Client: My target is an Hcy-binding domain-containing protein from Endopterygota: MSEIKVLDGGFSTQLSTHLDEKINGDPLWTARFLITKPKAVFATHLDFLRAGADIIETNTYQATIDGFVKYLGITEEESLEIIRKAVDYAKDAVNVYSKEIENKNVRNRKPLIAGSCGPYGACLHDGSEYTGSYCINISREFLINWHRPRICALLERGVDLLAIETIPCMREAEAIIDLLKEFPDTRAWLSFSCRNDGKSLADGNNFQELAVRCYKNALPGQILAIGVNCIAPQCVTALLQDINKNKLNDIIPLIVYPNSGEKYTVSEGWKKEGEIASLHEFIDEWLDLGVRYIGGCCRTYAADIKQIRSRVDQC

My starting minibinder is: MTYLEIIDEMDQLYEKYGLPFDFKNYEAFKQQATPEDVERFQELQEMAFEVEKKYIKEHWGEFS

Folding the sequences together gives this model.
């Protein structure tokens, strides 16, 4: 069995524990905190490393050059520097963590840094990353050109890989696979935004068919894993279960980082109910499907990552 | 309005319709909310960007 990698959790969720006033579900931007709250960004990375994450993601999901220029009024060069600083904060956290464990006779896993790249829809601030609604009106070439500058800045600053995540539509996924061919030494994972129907990307295309096609059409070895993020844990198995079915060898590595299994009600807020299980209850099931990268997304804290770490270590 | 006041009102708009404030719920909010409340939410988004833009320009030297 290939080694299992533990990812970090919900960046904005954990970040809120380092702010004077919690900004639950901040709709506009956790990327602004790269500018205004660098100590909180650093501390969030360190929390996930201390929880046992093998891979942490830079705080760049919504950090785009044209988004910074348009919505924050800074220059293109200033935007590139902010993206570079996001990598630096993750590197600083890895360095501090490495020193913390150096003198404790602890078997060290060298943490990796994934440069987070969210979809075009994330910069629209209208939830379209969960529907894919923008994709019918936007060309493949536009999407390639939109993604390239952030990817270049992340790679130039020395991320270990790219986290291409929450992709809601076929056109954008294919555009990114083509773009990644311009960076032949780069590795990435590819995770999708999906419907709760056990079958579809957010845009309605068949998830398994598209994800497998993207994996096969990428440069050999370039895509480390395909999978899903930011989805309810109970919806994951149906989406993934046929990808490695009947394979004896050379499974396609899968990646999963779902939301917490909580439900929201106005009277009680977020609550776990009945048979609605936390992501932790599915780990064994997902490993059997070929999942090799496991973490959390929305409403997952460092404590949740610690539990994932503990379960993975028992394998 | 302060940034935090803007975020609080956006949260209250979602709460009015039984939704947690998260952009994954924007389509549900748009479908359930009155046109007036949707327009107000969009105004609040623009206000938050303007407050943040002003703050960053005034303090840029401290960040770079």

How does it sit?

Consultant: All structures and outcomes here are computed, not measured. The binder's third helix lies along target Leu28, Arg32, Ile35 and Leu72. Its first helix reaches target Asp26, while the following loop and second helix meet target Tyr264, Trp270 and His125.

Client: The first design changes binder isoleucine 7 to leucine and serine 64 to alanine. Ile7 grazes target Asp26 and Pro27, and Ser64 grazes Lys85.

Consultant: It is less likely to bind, by the model. No reliable pose emerges, and such faint contacts don't explain why.

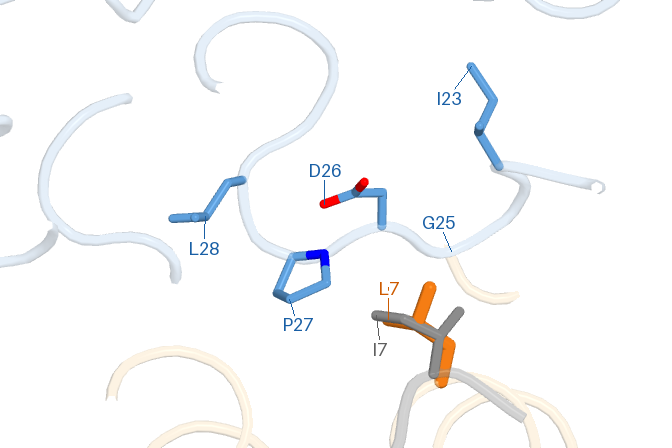
Isoleucine 7 to leucine near target Asp26 and Pro27, with the old side chain gray, the new orange and target residues blue. The close-ups each come from a single predicted structure, whose polar contacts are dashed; the text goes by what most predictions agree on, which may be fewer bonds.

Client: What about phenylalanine 23 to alanine with glutamate 52 to arginine? Phe23 touches target His125 and Asp126; Glu52 forms a salt bridge with Arg32.

Consultant: Predicted binding becomes far less likely, with no dependable placement. Losing the ring and facing target Arg32 with another positive charge could both hurt.

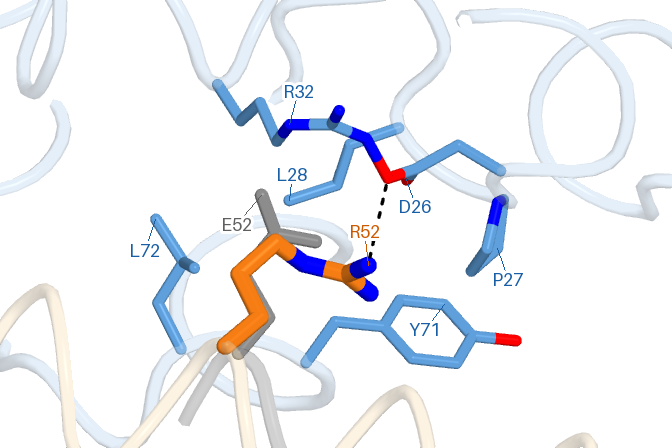
Glutamate 52 to arginine near target Leu28 and Arg32.

Client: And lysine 53 to serine with phenylalanine 63 to methionine? Lys53 lies against target Leu72 and Gly73, Phe63 against Ile35.

Consultant: The model finds binding less likely and the pose uncertain. Either replacement may thin the third helix's packing.

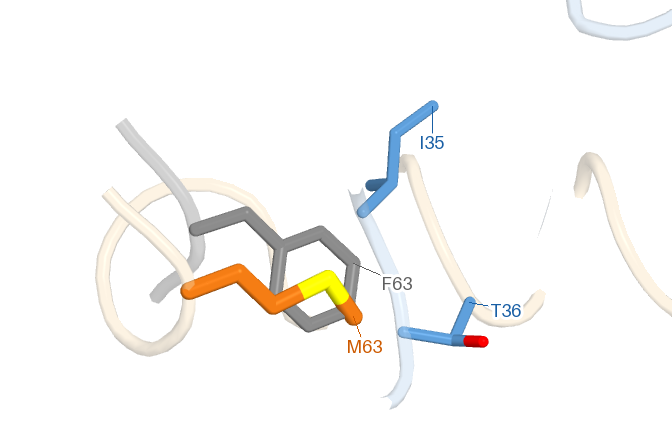
Phenylalanine 63 to methionine near target Ile35 and Thr36.

Client: Next, proline 20 to methionine and glutamate 52 to methionine? Pro20, in the loop, touches target Tyr264 and Trp270; Glu52 pairs with Arg32.

Consultant: This is more likely to bind, by the model, and becomes the best design so far. The binder shifts: Met20 makes a backbone hydrogen bond with target Val266, and Met52 meets target Leu28, Thr36 and Leu72. Those leucines may prefer a nonpolar neighbor, though either replacement could be responsible.

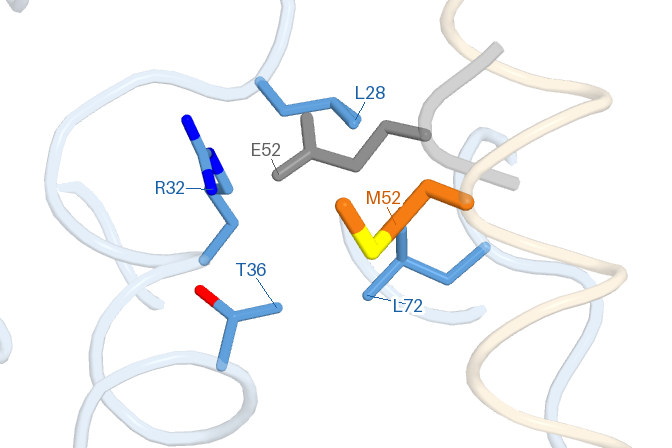
Glutamate 52 to methionine among target Leu28, Arg32, Thr36 and Leu72.

Client: From there, phenylalanine 49 to leucine and phenylalanine 63 to glutamine? Phe49 now touches target Pro27, Leu28 and Tyr71; Phe63 touches Ile35, Ile82 and Lys85.

Consultant: Binding is far less likely in the prediction, which settles on no pose. Both rings probably cover hydrophobic surface that smaller or polar side chains leave exposed.

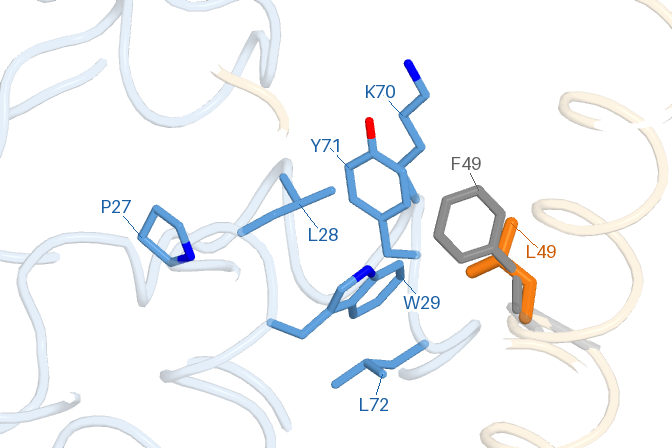
Phenylalanine 49 to leucine near target Pro27, Leu28 and Tyr71.

Client: How about tyrosine 3 to glutamate and leucine 19 to threonine? Tyr3 hydrogen-bonds to target Asp26 and touches Leu28 and Arg32; Leu19 touches Val266.

Consultant: The model makes it far less likely to bind. In a shifted pose, Glu3 pairs with target Arg32 but sits near target Glu21 and Asp26, which probably repel it. Thr19 only brushes the target.

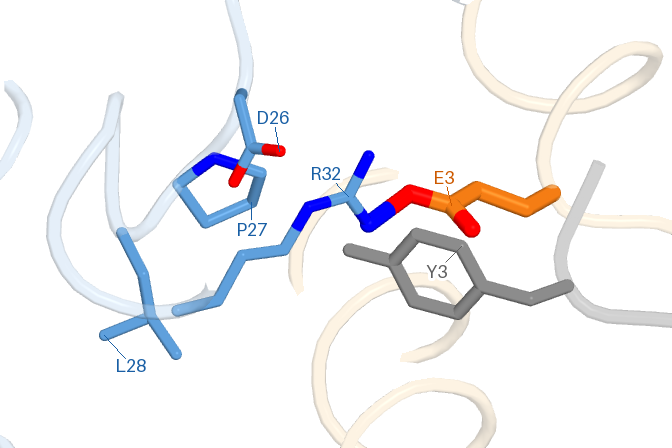
Tyrosine 3 to glutamate near target Asp26 and Arg32.

Client: Suppose we change that same tyrosine 3 to leucine, plus phenylalanine 23 to tyrosine? Phe23 now rests on target Trp29 and His125.

Consultant: That is far less likely to bind, by the model, and has no trustworthy pose. Leucine cannot make Tyr3's hydrogen bond, and the added hydroxyl at 23 may fit poorly.

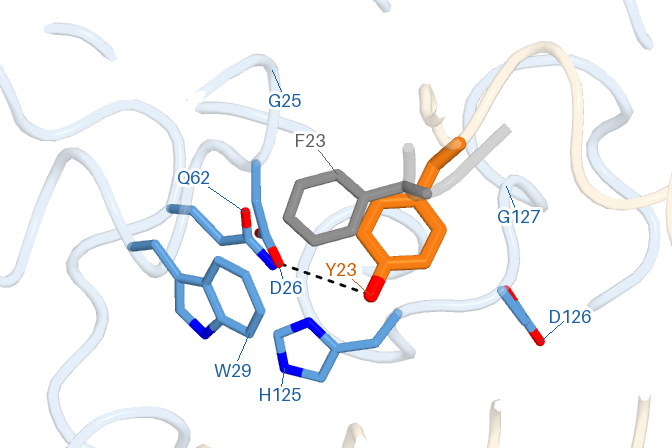
Phenylalanine 23 to tyrosine near target Trp29 and His125.

Client: And tyrosine 3 to histidine, glutamine 45 to glycine and phenylalanine 49 to proline? Both rings touch target Leu28, while Gln45 skims Pro27.

Consultant: The predicted chance of binding falls sharply, leaving no clear pose. Glycine and proline may destabilize the third helix, besides removing packing.

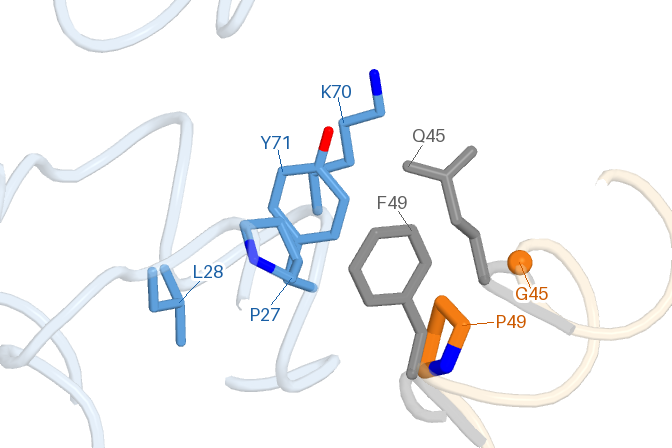
Phenylalanine 49 to proline and glutamine 45 to glycine near target Pro27 and Tyr71.

Client: What of aspartate 22 to glutamate and lysine 24 to arginine? Both touch target Tyr264; Asp22 hydrogen-bonds to it and also meets target Asn24.

Consultant: Binding is less likely, by the model. Both positions keep their contacts, but binder Tyr3 and Ile7 lose some packing, which may outweigh gains elsewhere.

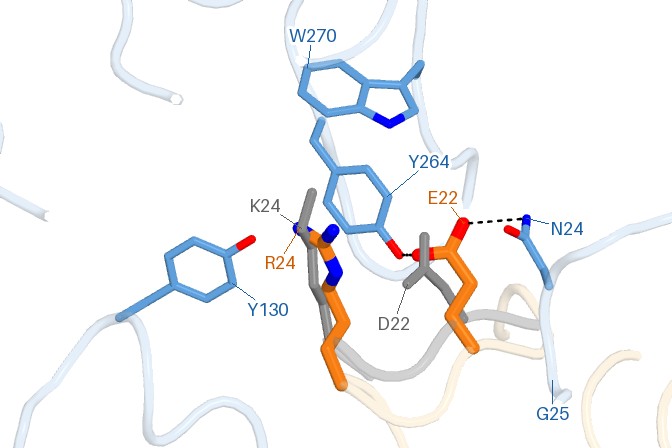
Aspartate 22 to glutamate and lysine 24 to arginine near target Asn24 and Tyr264.

Client: Then methionine 10 to isoleucine, phenylalanine 49 to asparagine and tryptophan 60 to lysine? Met10 and Phe49 touch target Pro27; Trp60 touches Glu78 and Ile82.

Consultant: The model rates it far less likely to bind and cannot place it reliably. Trading two aromatics for polar side chains plausibly strips away hydrophobic contact.

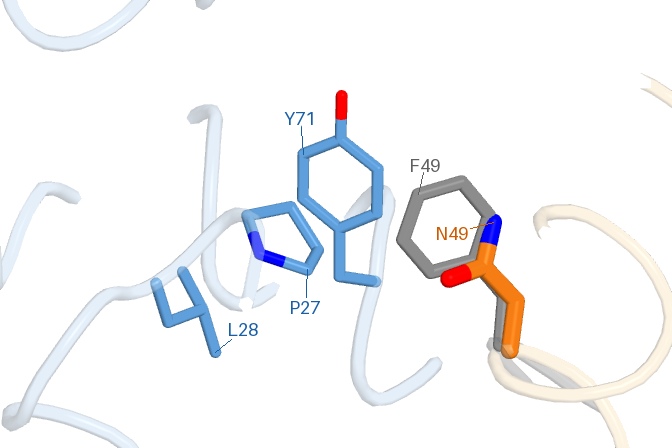
Phenylalanine 49 to asparagine near target Pro27, Leu28 and Tyr71.

Client: How do lysine 24 to glutamine and isoleucine 56 to valine fare? Lys24 touches target Tyr264; Ile56 touches Ile35 and Leu72.

Consultant: Predicted binding is more likely, making this the best design so far. Both new residues keep the same partners, so the contacts don't explain the gain.

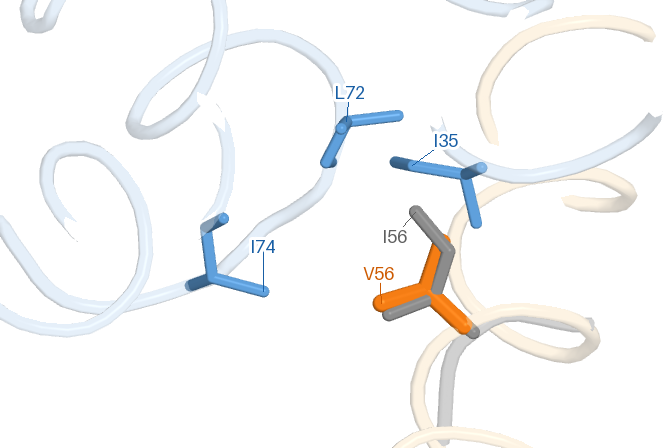
Isoleucine 56 to valine near target Ile35 and Leu72.

Client: Building on that, asparagine 25 to methionine and valine 56 to phenylalanine? Asn25 hydrogen-bonds to target Tyr264 and the Val266 backbone; Val56 touches Ile35 and Leu72.

Consultant: It is about as likely to bind, by the model, so neither is kept. The pose moves and Met25 has no stable contact, while Phe56 adds target Arg32 and Thr36. Loss and gain may cancel.

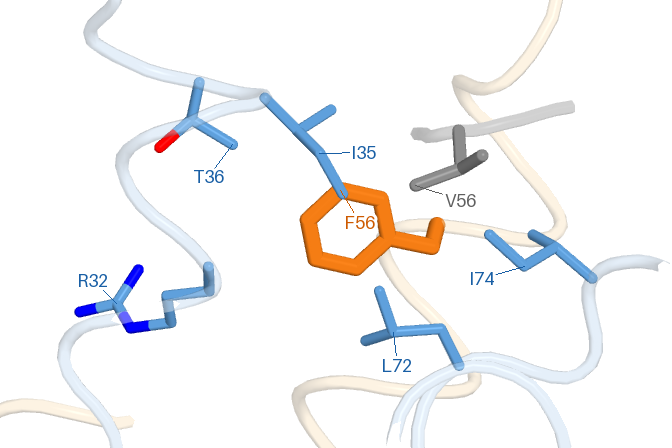
Valine 56 to phenylalanine among target Arg32, Ile35, Thr36 and Leu72.

Client: And leucine 19 to methionine with asparagine 25 to tyrosine? Both original residues touch target Val266.

Consultant: Here the model judges binding less likely. Met19 merely grazes target Tyr264, and Tyr25 target Trp270. The hydrogen bonds from binder Asn25 and Met20 disappear, probably loosening this region.

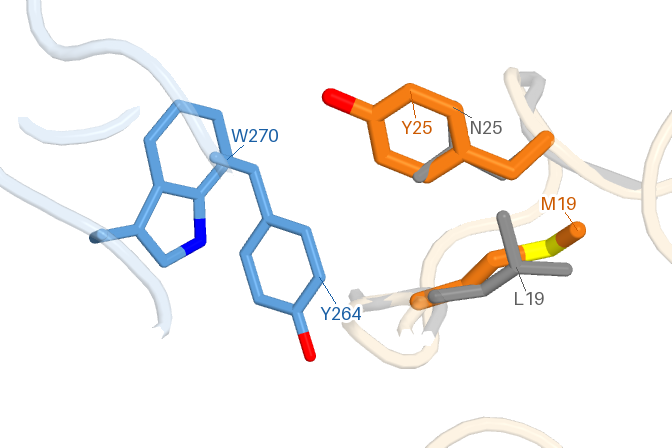
Asparagine 25 to tyrosine and leucine 19 to methionine near target Tyr264 and Trp270, with the old binder overlaid on the new pose.

Client: What about methionine 20 to leucine and phenylalanine 63 to tyrosine? Met20 touches target Val266, Glu268 and Gly269; Phe63 touches Ile35, Ile82 and Lys85.

Consultant: This pair is predicted less likely to bind. The backbone hydrogen bonds survive, but Leu20 loses target Gly269 and Tyr63 loses target Ile82, suggesting poorer packing.

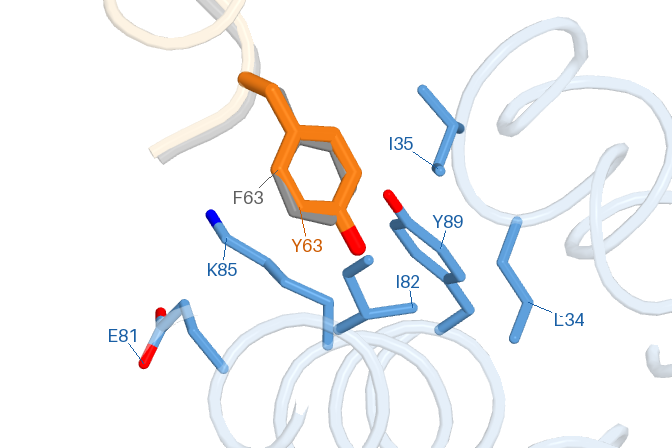
Phenylalanine 63 to tyrosine near target Ile35, Ile82 and Lys85.

Client: And aspartate 11 to asparagine, aspartate 22 to serine and tyrosine 55 to glutamate? Asp11 forms a salt bridge with target Lys22, Asp22 hydrogen-bonds to target Tyr264, and Tyr55 touches target Thr36.

Consultant: It is far more likely to bind, by the model, and becomes the best design so far. Asn11 and Ser22 make no lasting contact, while Glu55 forms a salt bridge with target Arg32. The binder shifts, bringing its Tyr3, Leu4 and Ile7 onto target Ile23. The charge pair and new packing may both help, but no single replacement can take the credit.

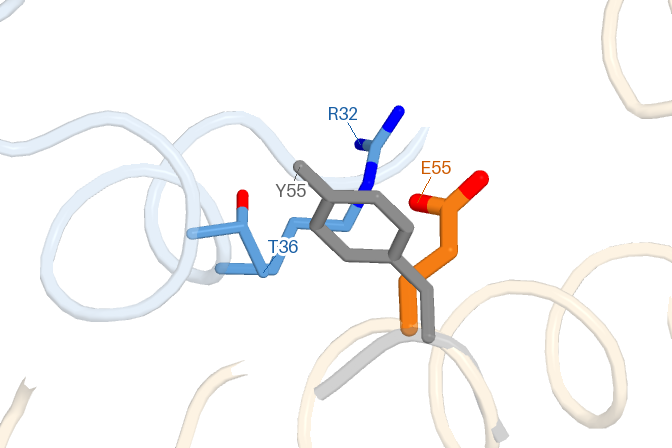
Tyrosine 55 to glutamate near target Arg32 and Thr36, with the old binder overlaid on the new pose.

Client: Which design is best overall?

Consultant: That one, predicted far more likely to bind than the start. It carries Asn11, Met20, Ser22, Gln24, Met52, Glu55 and Val56: MTYLEIIDEMNQLYEKYGLMFSFQNYEAFKQQATPEDVERFQELQEMAFEVMKKEVKEHWGEFS

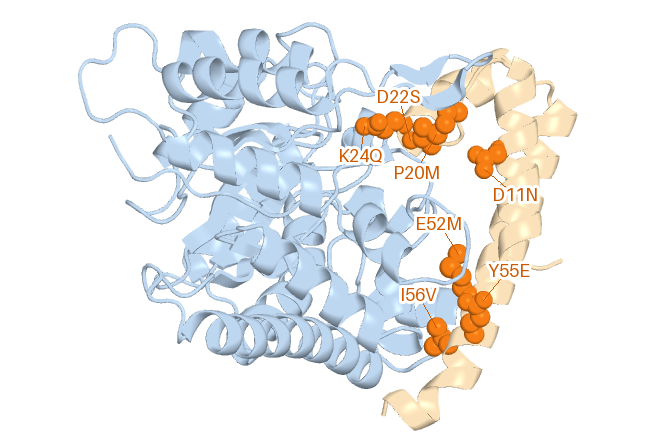
The final complex, with the target pale blue, the binder pale orange and side chains differing from the start as orange spheres.

Client: So what does this target want?

Consultant: The predictions favor broad hydrophobic coverage: binder Leu4 and Ile7 against target Ile23; binder Phe23, Phe49 and Met52 around target Leu28 and Trp29; and binder Val56, Trp60 and Phe63 around target Ile35. Binder Met20 covers target Tyr264 and Trp270. Among polar contacts, they favor Tyr3 hydrogen-bonding to target Asp26, Gln24 reaching the backbone of target Cys230, and Glu55 pairing with target Arg32.

They disfavor an acid at binder position 3, a positive charge at 52, helix breakers in the third helix, and replacing the aromatics at 3, 23, 49, 60 and 63. Because the replacements come in groups, each single-position preference remains an inference.